# A nanobody against a Streptomyces nitroreductase/quinone reductase family protein

Target sequence: MLLTYTGRKSGRRITIPVGYFDWEPGTVLASTFAHSTWIPNLRTGPTGRLRIRGRDYEAVPTVIEDHTAITELLGVFADRKSPREAKMVGLPGDRKPTPEELHEAGAPRRFVLFQLQT

Starting nanobody, numbered sequentially along the chain: QVQLVESGGGLVQAGGSLRLSCAASGNINVPSLWGWYRQTPGSQRELVATIFLAPRSDAGNTNYVDSVKGRFTISGDNAKNTVYLQMSSLKPEDTAVYYCNLQLFPRNPSEKSDYWGQGTQVTVSS

Here is the predicted structure of the unmutated complex.
Amino acid sequence: MLLTYTGRKSGRRITIPVGYFDWEPGTVLASTFAHSTWIPNLRTGPTGRLRIRGRDYEAVPTVIEDHTAITELLGVFADRKSPREAKMVGLPGDRKPTPEELHEAGAPRRFVLFQLQT
Amino acid sequence: QVQLVESGGGLVQAGGSLRLSCAASGNINVPSLWGWYRQTPGSQRELVATIFLAPRSDAGNTNYVDSVKGRFTISGDNAKNTVYLQMSSLKPEDTAVYYCNLQLFPRNPSEKSDYWGQGTQVTVSS
């Protein structure tokens, strides 16, 4: 997907490609690393704009950075998603991850839930 | 099955404060995304605030729409399966029916995951 956001320092509109997963109707999940430069702009900025499969949406971002919350989300992710999708977030794809593996995969990561506005 | 009950609405003068509550009737043992929405007659529901909660952490992973930033605060209490919206510096334009939304992240994708309350009226007089 393409994410357009307002840079908190420059005030300019910036567009970047972001990897995402469909989660629930009207909600997409993005995974990135804790040092991603675009994450700080979502905590304090206006709603983001997404382009997904040729359609544009306004989207309300919810940044998930609490390590316990990330670890619990990854536990659900591992039970629901394919082996390929699990590997994309640093989990084993061919077996159930251990609690330690969930914790370790989550430590360097941040997640953003985007609720698509119609 | 989860039921949501909103409370704390009412009539208040401009500049006043209200605290909305949304209580879930069941245990929530999975990550969840809670939202407060509001609606005026003739308009679509508008998202106001969100909080992401995990069963063992109610540390705030929150966001707000621009029109309420600095005036409204969303918070959660996992022990009570409840989220709150503290509304301050209320304006007549905040007058609406406020709805609680809960989106669960269940391990089984065929489980019902999206829940709405019946709404609570907030009226801000000038």
């Amino acid at each position: 997907m393409l994410l357009t956001y307002t840079g908190r320092k420059s005030g300019r509109r910036i567009t970047i490609p972001v990897g995402y997963f469909d989660w629930e109707p009207g909600t997409v999940l993005a995974s990135t690393f804790a040092h991603s430069t675009w994450i700080p702009n979502l905590r304090t900025g206006p709603t983001g704009r997404l382009r997904i499969r040729g359609r544009d949406y306004e989207a309300v971002p919810t940044v998930i950075e609490d390590h316990t919350a990330i670890t619990e989300l990854l536990g659900v992710f591992a039970d629901r998603k394919s082996p390929r999708e699990a590997k994309m977030v640093g989990l084993p794809g061919d077996r159930k991850p251990t609690p330690e593996e969930l914790h370790e995969a989550g430590a360097p990561r941040r997640f953003v839930l985007f609720q698509l506005q119609t | 099955q989860v039921q949501l009950v909103e409370s704390g609405g009412g009539l208040v003068q401009a500049g006043g404060s209200l605290r909305l509550s949304c209580a879930a009737s069941g245990n929530i043992n999975v990550p969840s995304l809670w939202g407060w929405y509001r609606q005026t007659p003739g308009s679509q529901r508008e998202l106001v605030a969100t909080i992401f909660l995990a069963p063992r952490s109610d540390a705030g992973n929150t966001n707000y729409v621009d029109s309420v930033k600095g005036r409204f605060t969303i918070s959660g209490d996992n022990a009570k399966n409840t989220v709150y919206l503290q509304m301050s510096s209320l304006k007549p334009e905040d007058t609406a029916v406020y709805y609680c939304n809960l989106q669960l992240f269940p391990r089984n994708p065929s489980e019902k995951s999206d829940y709405w309350g019946q709404g609570t009226q907030v009226t801000v007089s000038s």

All structures and effects were computed, not measured by experiment.

## CDR2 and CDR3 at the target's acidic residues

Trial 1 paired S57V in CDR2 with S113R in CDR3. Binder Ser57 had hydrogen bonded to target Asp66 and rested on Thr68, while binder Ser113 had hydrogen bonded to target Glu24. With these edits introduced, binding was predicted to weaken, and the starting design remained the incumbent.

Val57 kept only the Thr68 contact. Arg113 formed a salt bridge with Glu24 but lay near the target's like-charged Arg80. Binder Arg56 and Gln103 also lost hydrogen bonds, so the new bridge may not have repaid the losses.

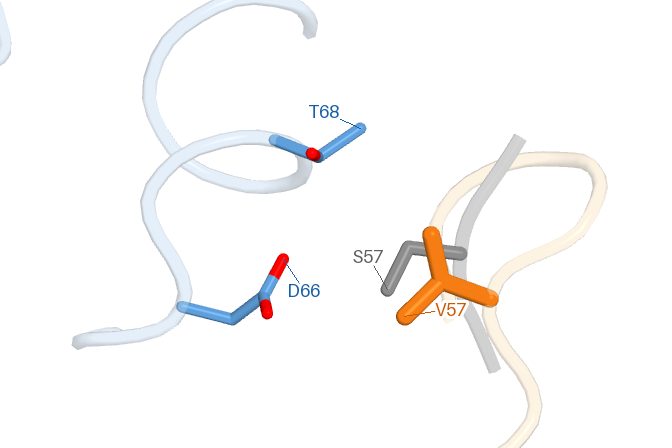
S57V beside target Asp66 and Thr68, with the old side chain gray, the new one orange and target residues blue. Only one of the repeated predictions is pictured each time, with dashes for its possible hydrogen bonds; the text goes by what most predictions agree on, which may be fewer bonds.

Trial 2 combined R56N in CDR2 with S113R, again replacing the serine bonded to target Glu24. Binder Arg56 had held target Glu72 through packing, a salt bridge and a backbone hydrogen bond. On the predictions, I'd call this pair a loser for binding.

Asn56 kept the backbone bond and replaced the bridge with a hydrogen bond. Arg113 again sat between attraction to Glu24 and repulsion from target Arg80, perhaps a poor trade in this setting.

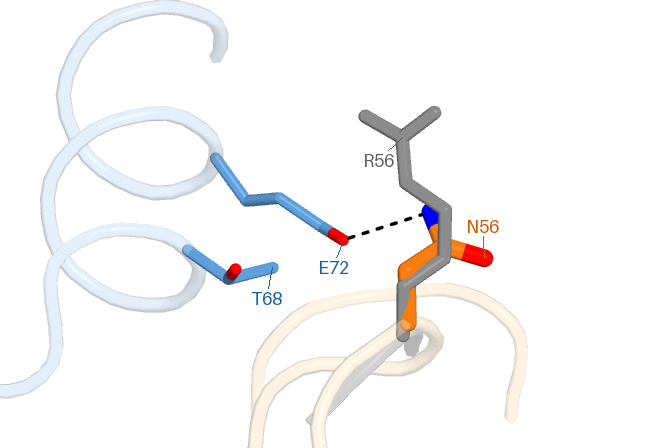
R56N with target Thr68 and Glu72.

Trial 3 made P55V in CDR2 and P106L in CDR3. Binder Pro55 had leaned on target Glu72, and Pro106 had made a backbone hydrogen bond to target Arg80. Introduced together, the edits improved predicted binding, giving a new incumbent.

Val55 added a backbone hydrogen bond to Glu72, plausibly because valine has the amide hydrogen that proline lacks. Leu106 only grazed target Val76 and Arg80. Binder Phe105 gained contact with Val76, while Ser57 lost its bond to target Asp66. Neither edit was tested alone.

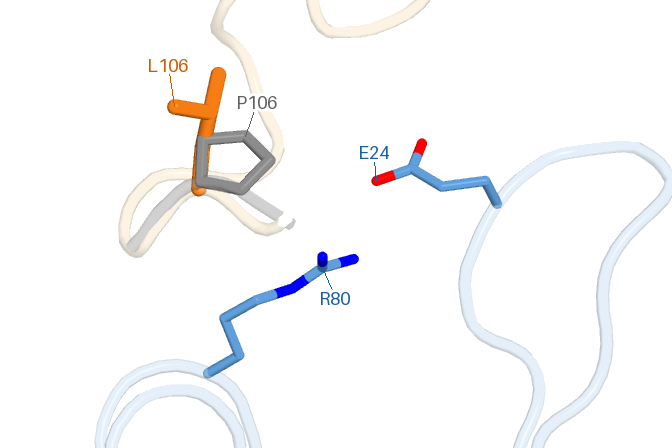
P106L with target Glu24 and Arg80.

## The target's hydrophobic face

Trial 4 made T50Q and A54F in CDR2, with F105V and R107Y in CDR3. Binder Thr50 had hydrogen bonded to target Thr62, Ala54 had touched target Thr68 and Ala69, and Arg107 had lain against target Asp79. Binder Phe105 had nestled among target Trp23, Leu73, Val76 and Leu113. What this variant did to predicted binding, relative to the incumbent, was reduce it sharply.

No reliable complex emerged. Valine may have underfilled the hydrophobic site, or the larger residues may have crowded CDR2.

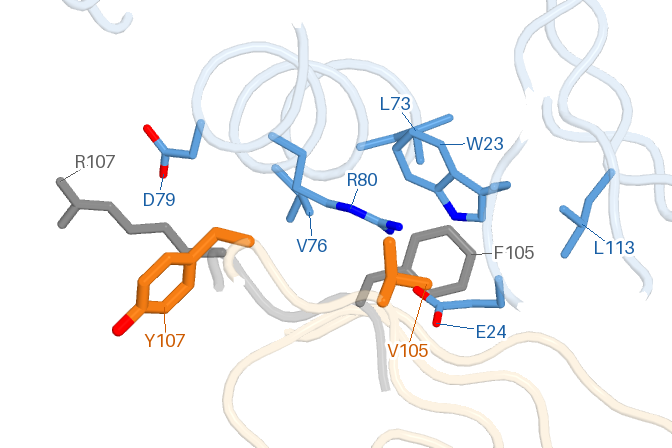
F105V and R107Y with target Trp23, Glu24, Leu73, Val76, Asp79, Arg80 and Leu113.

Trial 5 combined F52L and R56S in CDR2 with F105L and P109Y in CDR3. Binder Phe52 had covered target Ile64, Ala69 and Leu113, and Phe105 the neighboring hydrophobic site. Binder Arg56 had a backbone bond to target Glu72, while Pro109 only brushed target Arg80. The predicted effect on binding was strongly negative.

The model found no dependable placement. Leucine is hydrophobic but lacks a ring's broad surface, so losing both phenylalanines was a plausible, though unisolated, cause.

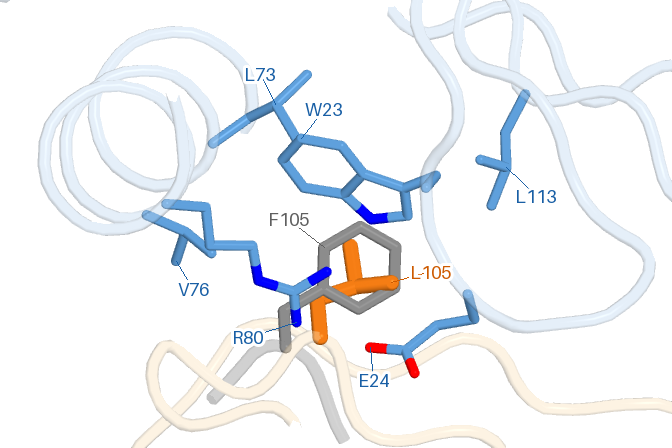
F105L with target Trp23, Glu24, Leu73, Val76, Arg80 and Leu113.

## The target's Glu24 edge and Ile64 patch

Trial 6 made S113R and D114G in CDR3. Binder Ser113 had by now only a faint contact with target Glu24, and Asp114 had no lasting contact. With both edits introduced, binding was expected to stay about the same, and the incumbent stood.

Gly114 stayed clear of the target, and binder Ser57 regained its bond to target Asp66. Arg113 bridged to Glu24 near target Arg80, and those opposing charges may have roughly canceled.

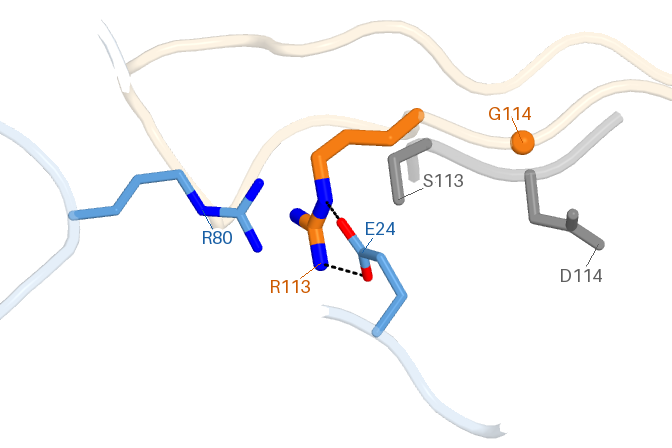
S113R and D114G with target Glu24 and Arg80.

Trial 7 brought together F52Y, R56N, S57V and S113R. Binder Phe52 had covered target Ile64, Ala69 and Leu113, and Arg56 had bonded through its backbone to target Glu72. Binder Ser57 had touched target Thr68, and Ser113 had skimmed target Glu24. I'd call this set a predicted winner for binding, and it became the incumbent.

Tyr52 kept Ile64 and Leu113, Asn56 added a hydrogen bond to Glu72, and Arg113 bridged to Glu24. Val57 spread across target Asp66, Thr68 and Ala69. In the binder's framework, Gln44 and Leu47 gained hydrogen bonds to target Thr118 and Gln117 respectively, although Tyr37 and Thr50 lost bonds.

Three of these edits had appeared in losing pairs. Tyrosine may have shifted the fit in their favor, but the earlier proline replacements had also changed their surroundings.

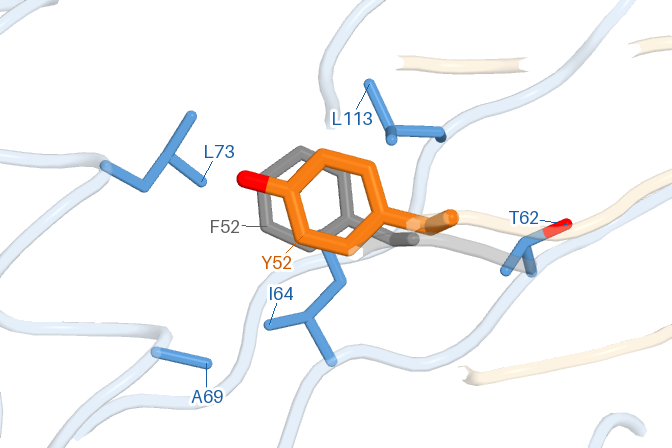
F52Y with target Thr62, Ile64, Ala69, Leu73 and Leu113.

Trial 8 made Q103W and D114E in CDR3. Binder Gln103 had lain against target Glu24 and hydrogen bonded to Thr27 and the backbone of Pro25. Binder Asp114 had no stable contact. When introduced, the pair impaired predicted binding.

Trp103 lay on Glu24 and Pro25 without those bonds, and Glu114 found no partner. The new framework bonds disappeared, as did binder Tyr52's contact with target Leu113. This edge probably suited a slender polar side chain better than a bulky ring.

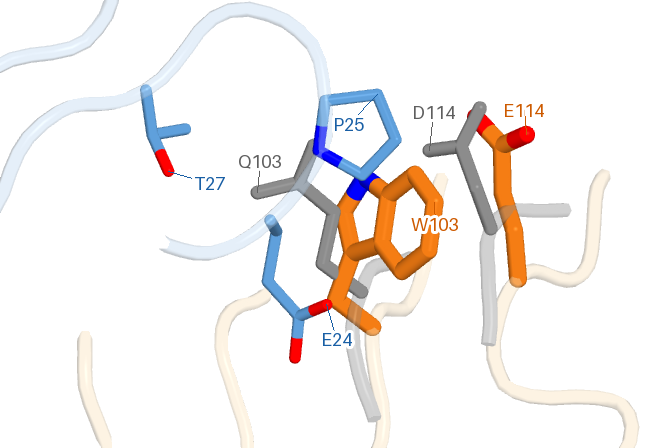
Q103W and D114E with target Glu24, Pro25 and Thr27.

Trial 9 made Y52W and V55I in CDR2. Binder Tyr52 had rested on target Ile64 and Leu113, and Val55 had touched target Glu72 and bonded to it through the backbone. What the variant did to computed binding was reduce it greatly.

No trustworthy pose resulted. Isoleucine is a modest change that preserves the backbone amide, so an oversized tryptophan seemed the likelier cause.

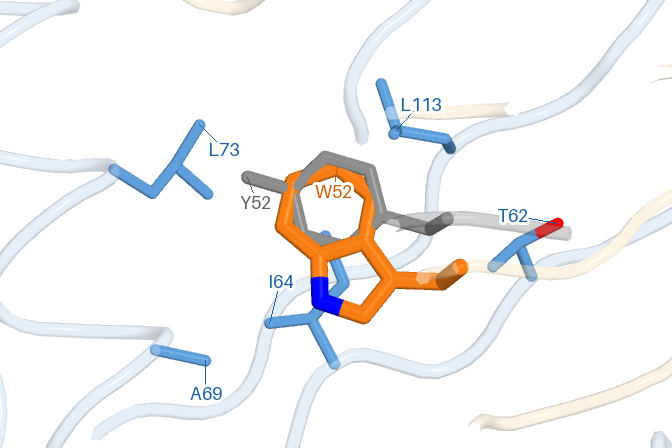
Y52W with target Thr62, Ile64, Ala69, Leu73 and Leu113.

Trial 10 joined A54G in CDR2 to L104F, L106F and R113K in CDR3. Binder Ala54 had touched target Ala69, and Leu104 had grazed target Glu24 and Arg80. Binder Leu106 had a backbone bond to Arg80, and Arg113 a salt bridge to Glu24. The modeled effect on binding was heavily negative.

With the binder's position unresolved, contacts offered no explanation. Rings on both sides of binder Phe105 might have distorted the loop.

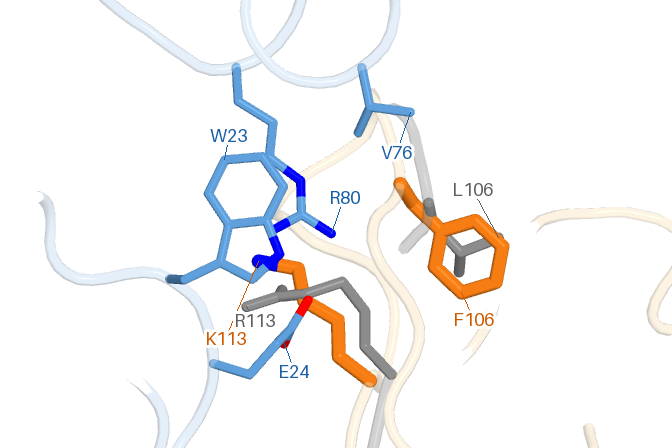
L106F and R113K, laid onto the incumbent's pose, with target Trp23, Glu24, Val76 and Arg80.

Trial 11 paired Y52F with R113W. Binder Tyr52 had contacted target Ile64 and Leu113, and Arg113 had bridged to target Glu24 near Arg80. With these edits in place, binding was predicted to weaken.

Phe52 regained target Ala69, while Trp113 lay on target Glu24 and Pro25 with no salt bridge. Binder Thr50 switched its bond from target Gln115 to Thr62, and the framework bonds to target Gln117 and Thr118 vanished. Either the tyrosine hydroxyl or the arginine could have been supporting the incumbent's fit.

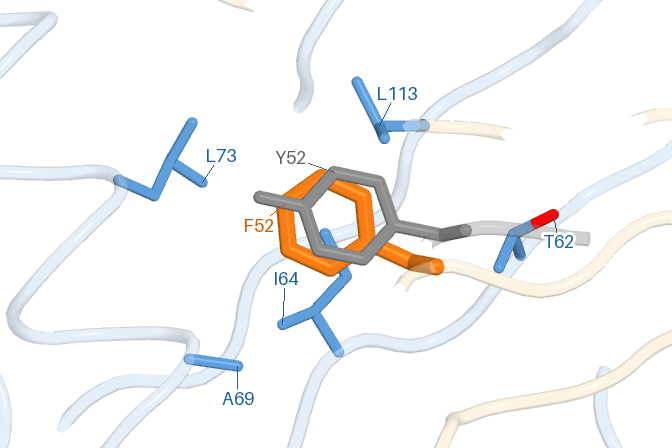
Y52F with target Thr62, Ile64, Ala69, Leu73 and Leu113.

## The loops along the target's helix

Trial 12 made V55F and N56S in CDR2. Both binder residues had backbone bonds to target Glu72, with Val55 adding packing and Asn56 further hydrogen bonding. I'd call the pair neutral for predicted binding, and the incumbent stayed.

Phe55 lost the packing, but the hydrogen bonds survived at both positions. This suggested that Glu72 relied more on the loop's backbone and a polar partner than on side-chain shape.

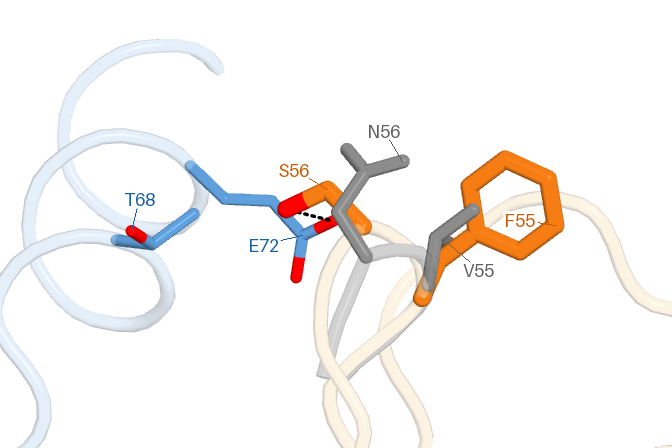
N56S and V55F with target Thr68 and Glu72.

Trial 13 made L53I in CDR2 and N108G in CDR3. Neither binder residue had touched the target consistently. Once introduced, the edits improved predicted binding and were carried into a new incumbent.

Neither new residue made steady contact either. However, binder Leu104 gained a backbone bond to target Arg80, Arg113 settled against that same residue, and Phe105 gained contact with target Val76. Binder Gln103 lost its bond to target Pro25. The benefit was probably indirect, perhaps because glycine let CDR3 bend more favorably.

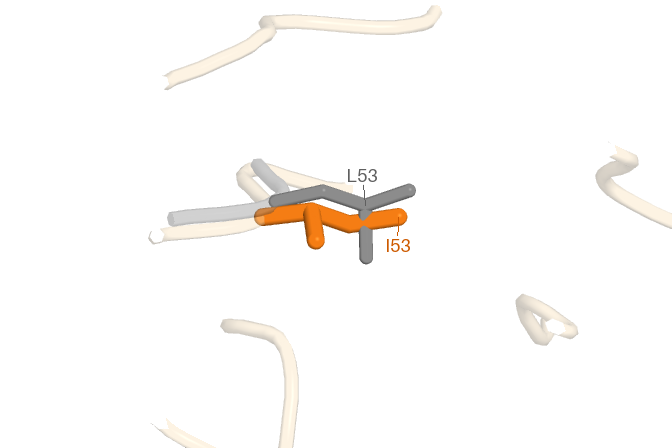
L53I, with no target residue close enough to be drawn.

Trial 14 combined N56W, L104F, L106Y and R113K. Binder Asn56 had hydrogen bonded to target Glu72, Leu104 and Leu106 had backbone bonds to target Arg80, and Arg113 had bridged to target Glu24. What the variant did to expected binding was cut it severely.

No credible complex formed. Like trial 10, it had rings at binder positions 104 and 106 and lysine at 113, casting suspicion on that combination without singling out one member.

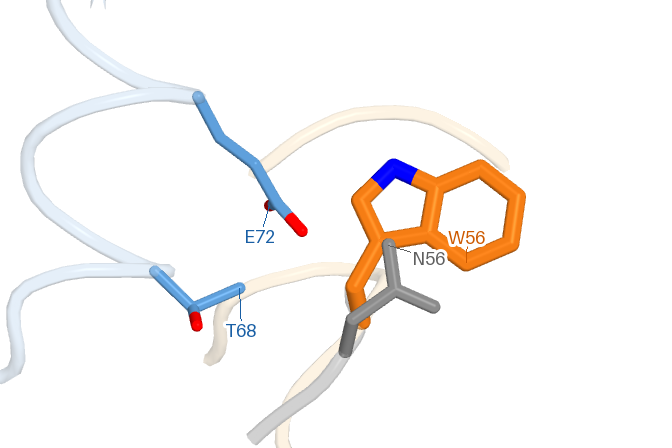
N56W with target Thr68 and Glu72.

## Around target Leu113 and Arg80

Trial 15 made L33I in CDR1, along with Y52R, L104N and L106E. Binder Leu33 had lain on target Leu113 and Gln115, and Tyr52 on target Ile64 and Leu113. Both CDR3 leucines had backbone bonds to target Arg80. The computed effect on binding was strongly negative.

The docking arrangement was left uncertain. Placing arginine's charge on a hydrophobic patch was likely costly, though the other edits could have contributed.

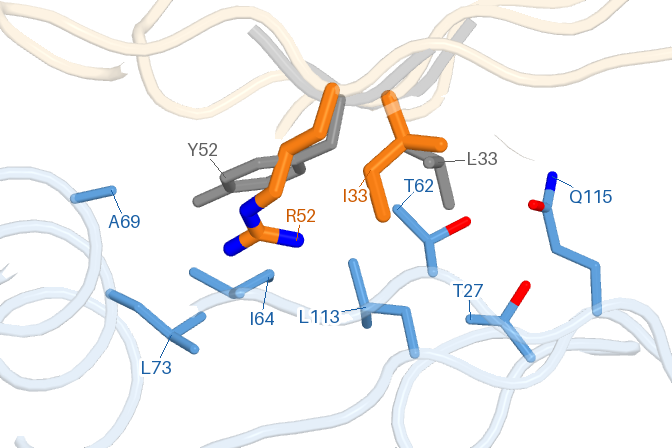
Y52R and L33I, laid onto the incumbent's pose, with target Thr27, Thr62, Ile64, Ala69, Leu73, Leu113 and Gln115.

Trial 16 paired F105L with R107H. Binder Phe105 had sat among target Trp23, Leu73, Val76 and Leu113. Binder Arg107 had stretched along target Gly75 and Val76 to a salt bridge with Asp79, near the like-charged Lys96. With both edits introduced, binding was predicted to weaken greatly.

There was no reliable pose to inspect. Leucine probably filled the site less well, and histidine, shorter and mostly uncharged, would struggle to keep the bridge.

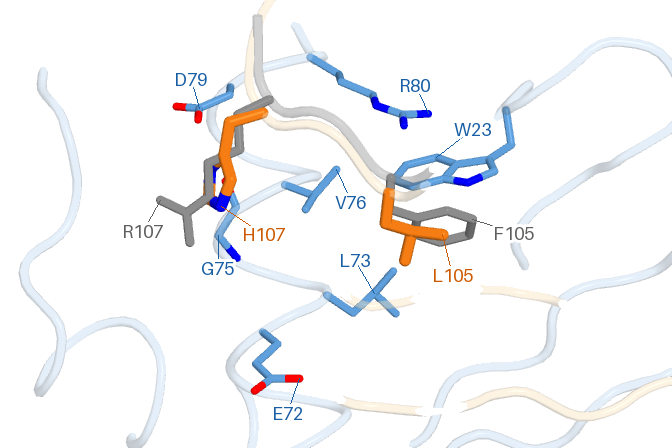
R107H and F105L with target Trp23, Glu72, Leu73, Gly75, Val76, Asp79 and Arg80.

## The interface as a whole

The best design came from trial 13 and carried F52Y, L53I, P55V, R56N, S57V, P106L, N108G and S113R. It had a confidently modeled interface and was predicted to bind far better than the start.

Final sequence: QVQLVESGGGLVQAGGSLRLSCAASGNINVPSLWGWYRQTPGSQRELVATIYIAVNVDAGNTNYVDSVKGRFTISGDNAKNTVYLQMSSLKPEDTAVYYCNLQLFLRGPSEKRDYWGQGTQVTVSS

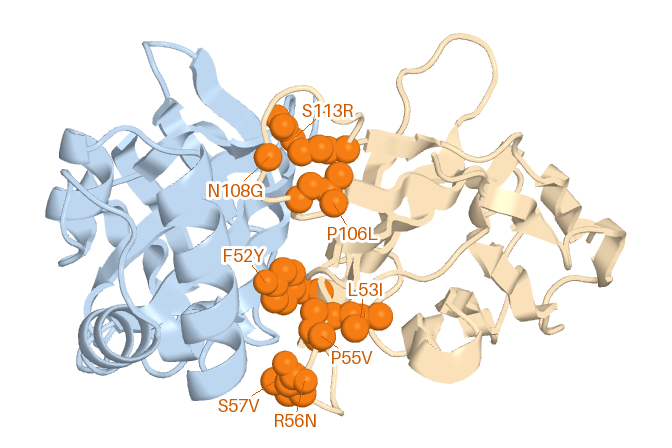
The whole final complex, with the target pale blue, the binder pale orange and side chains that differ from the start as orange spheres.

The predictions favored aromatic cover for the target's hydrophobic face: binder Phe105 among target Trp23, Leu73, Val76 and Leu113, and Tyr52, or perhaps phenylalanine, on target Ile64 and Leu113. Binder Leu33 adjoined this patch, while Ala54 and Val57 covered target Ala69. Every variant that replaced Phe105, or put leucine, tryptophan or arginine at 52, fared far worse, though always alongside other edits.

Around that center, the predictions favored polar partners. Target Glu72 took backbone bonds from a non-proline residue at binder position 55 and a small polar one at 56. Target Arg80 bonded to the backbones of binder Leu104 and Leu106, with Gly108 nearby in the loop. Binder Gln103 bonded to target Thr27, and Arg107 and Arg113 paired with target Asp79 and Glu24 respectively, although Arg113 showed no clear benefit of its own. Beyond preserving the two aromatic anchors, the predictions argued for avoiding tryptophan at binder positions 103 and 113, and paired rings at 104 and 106.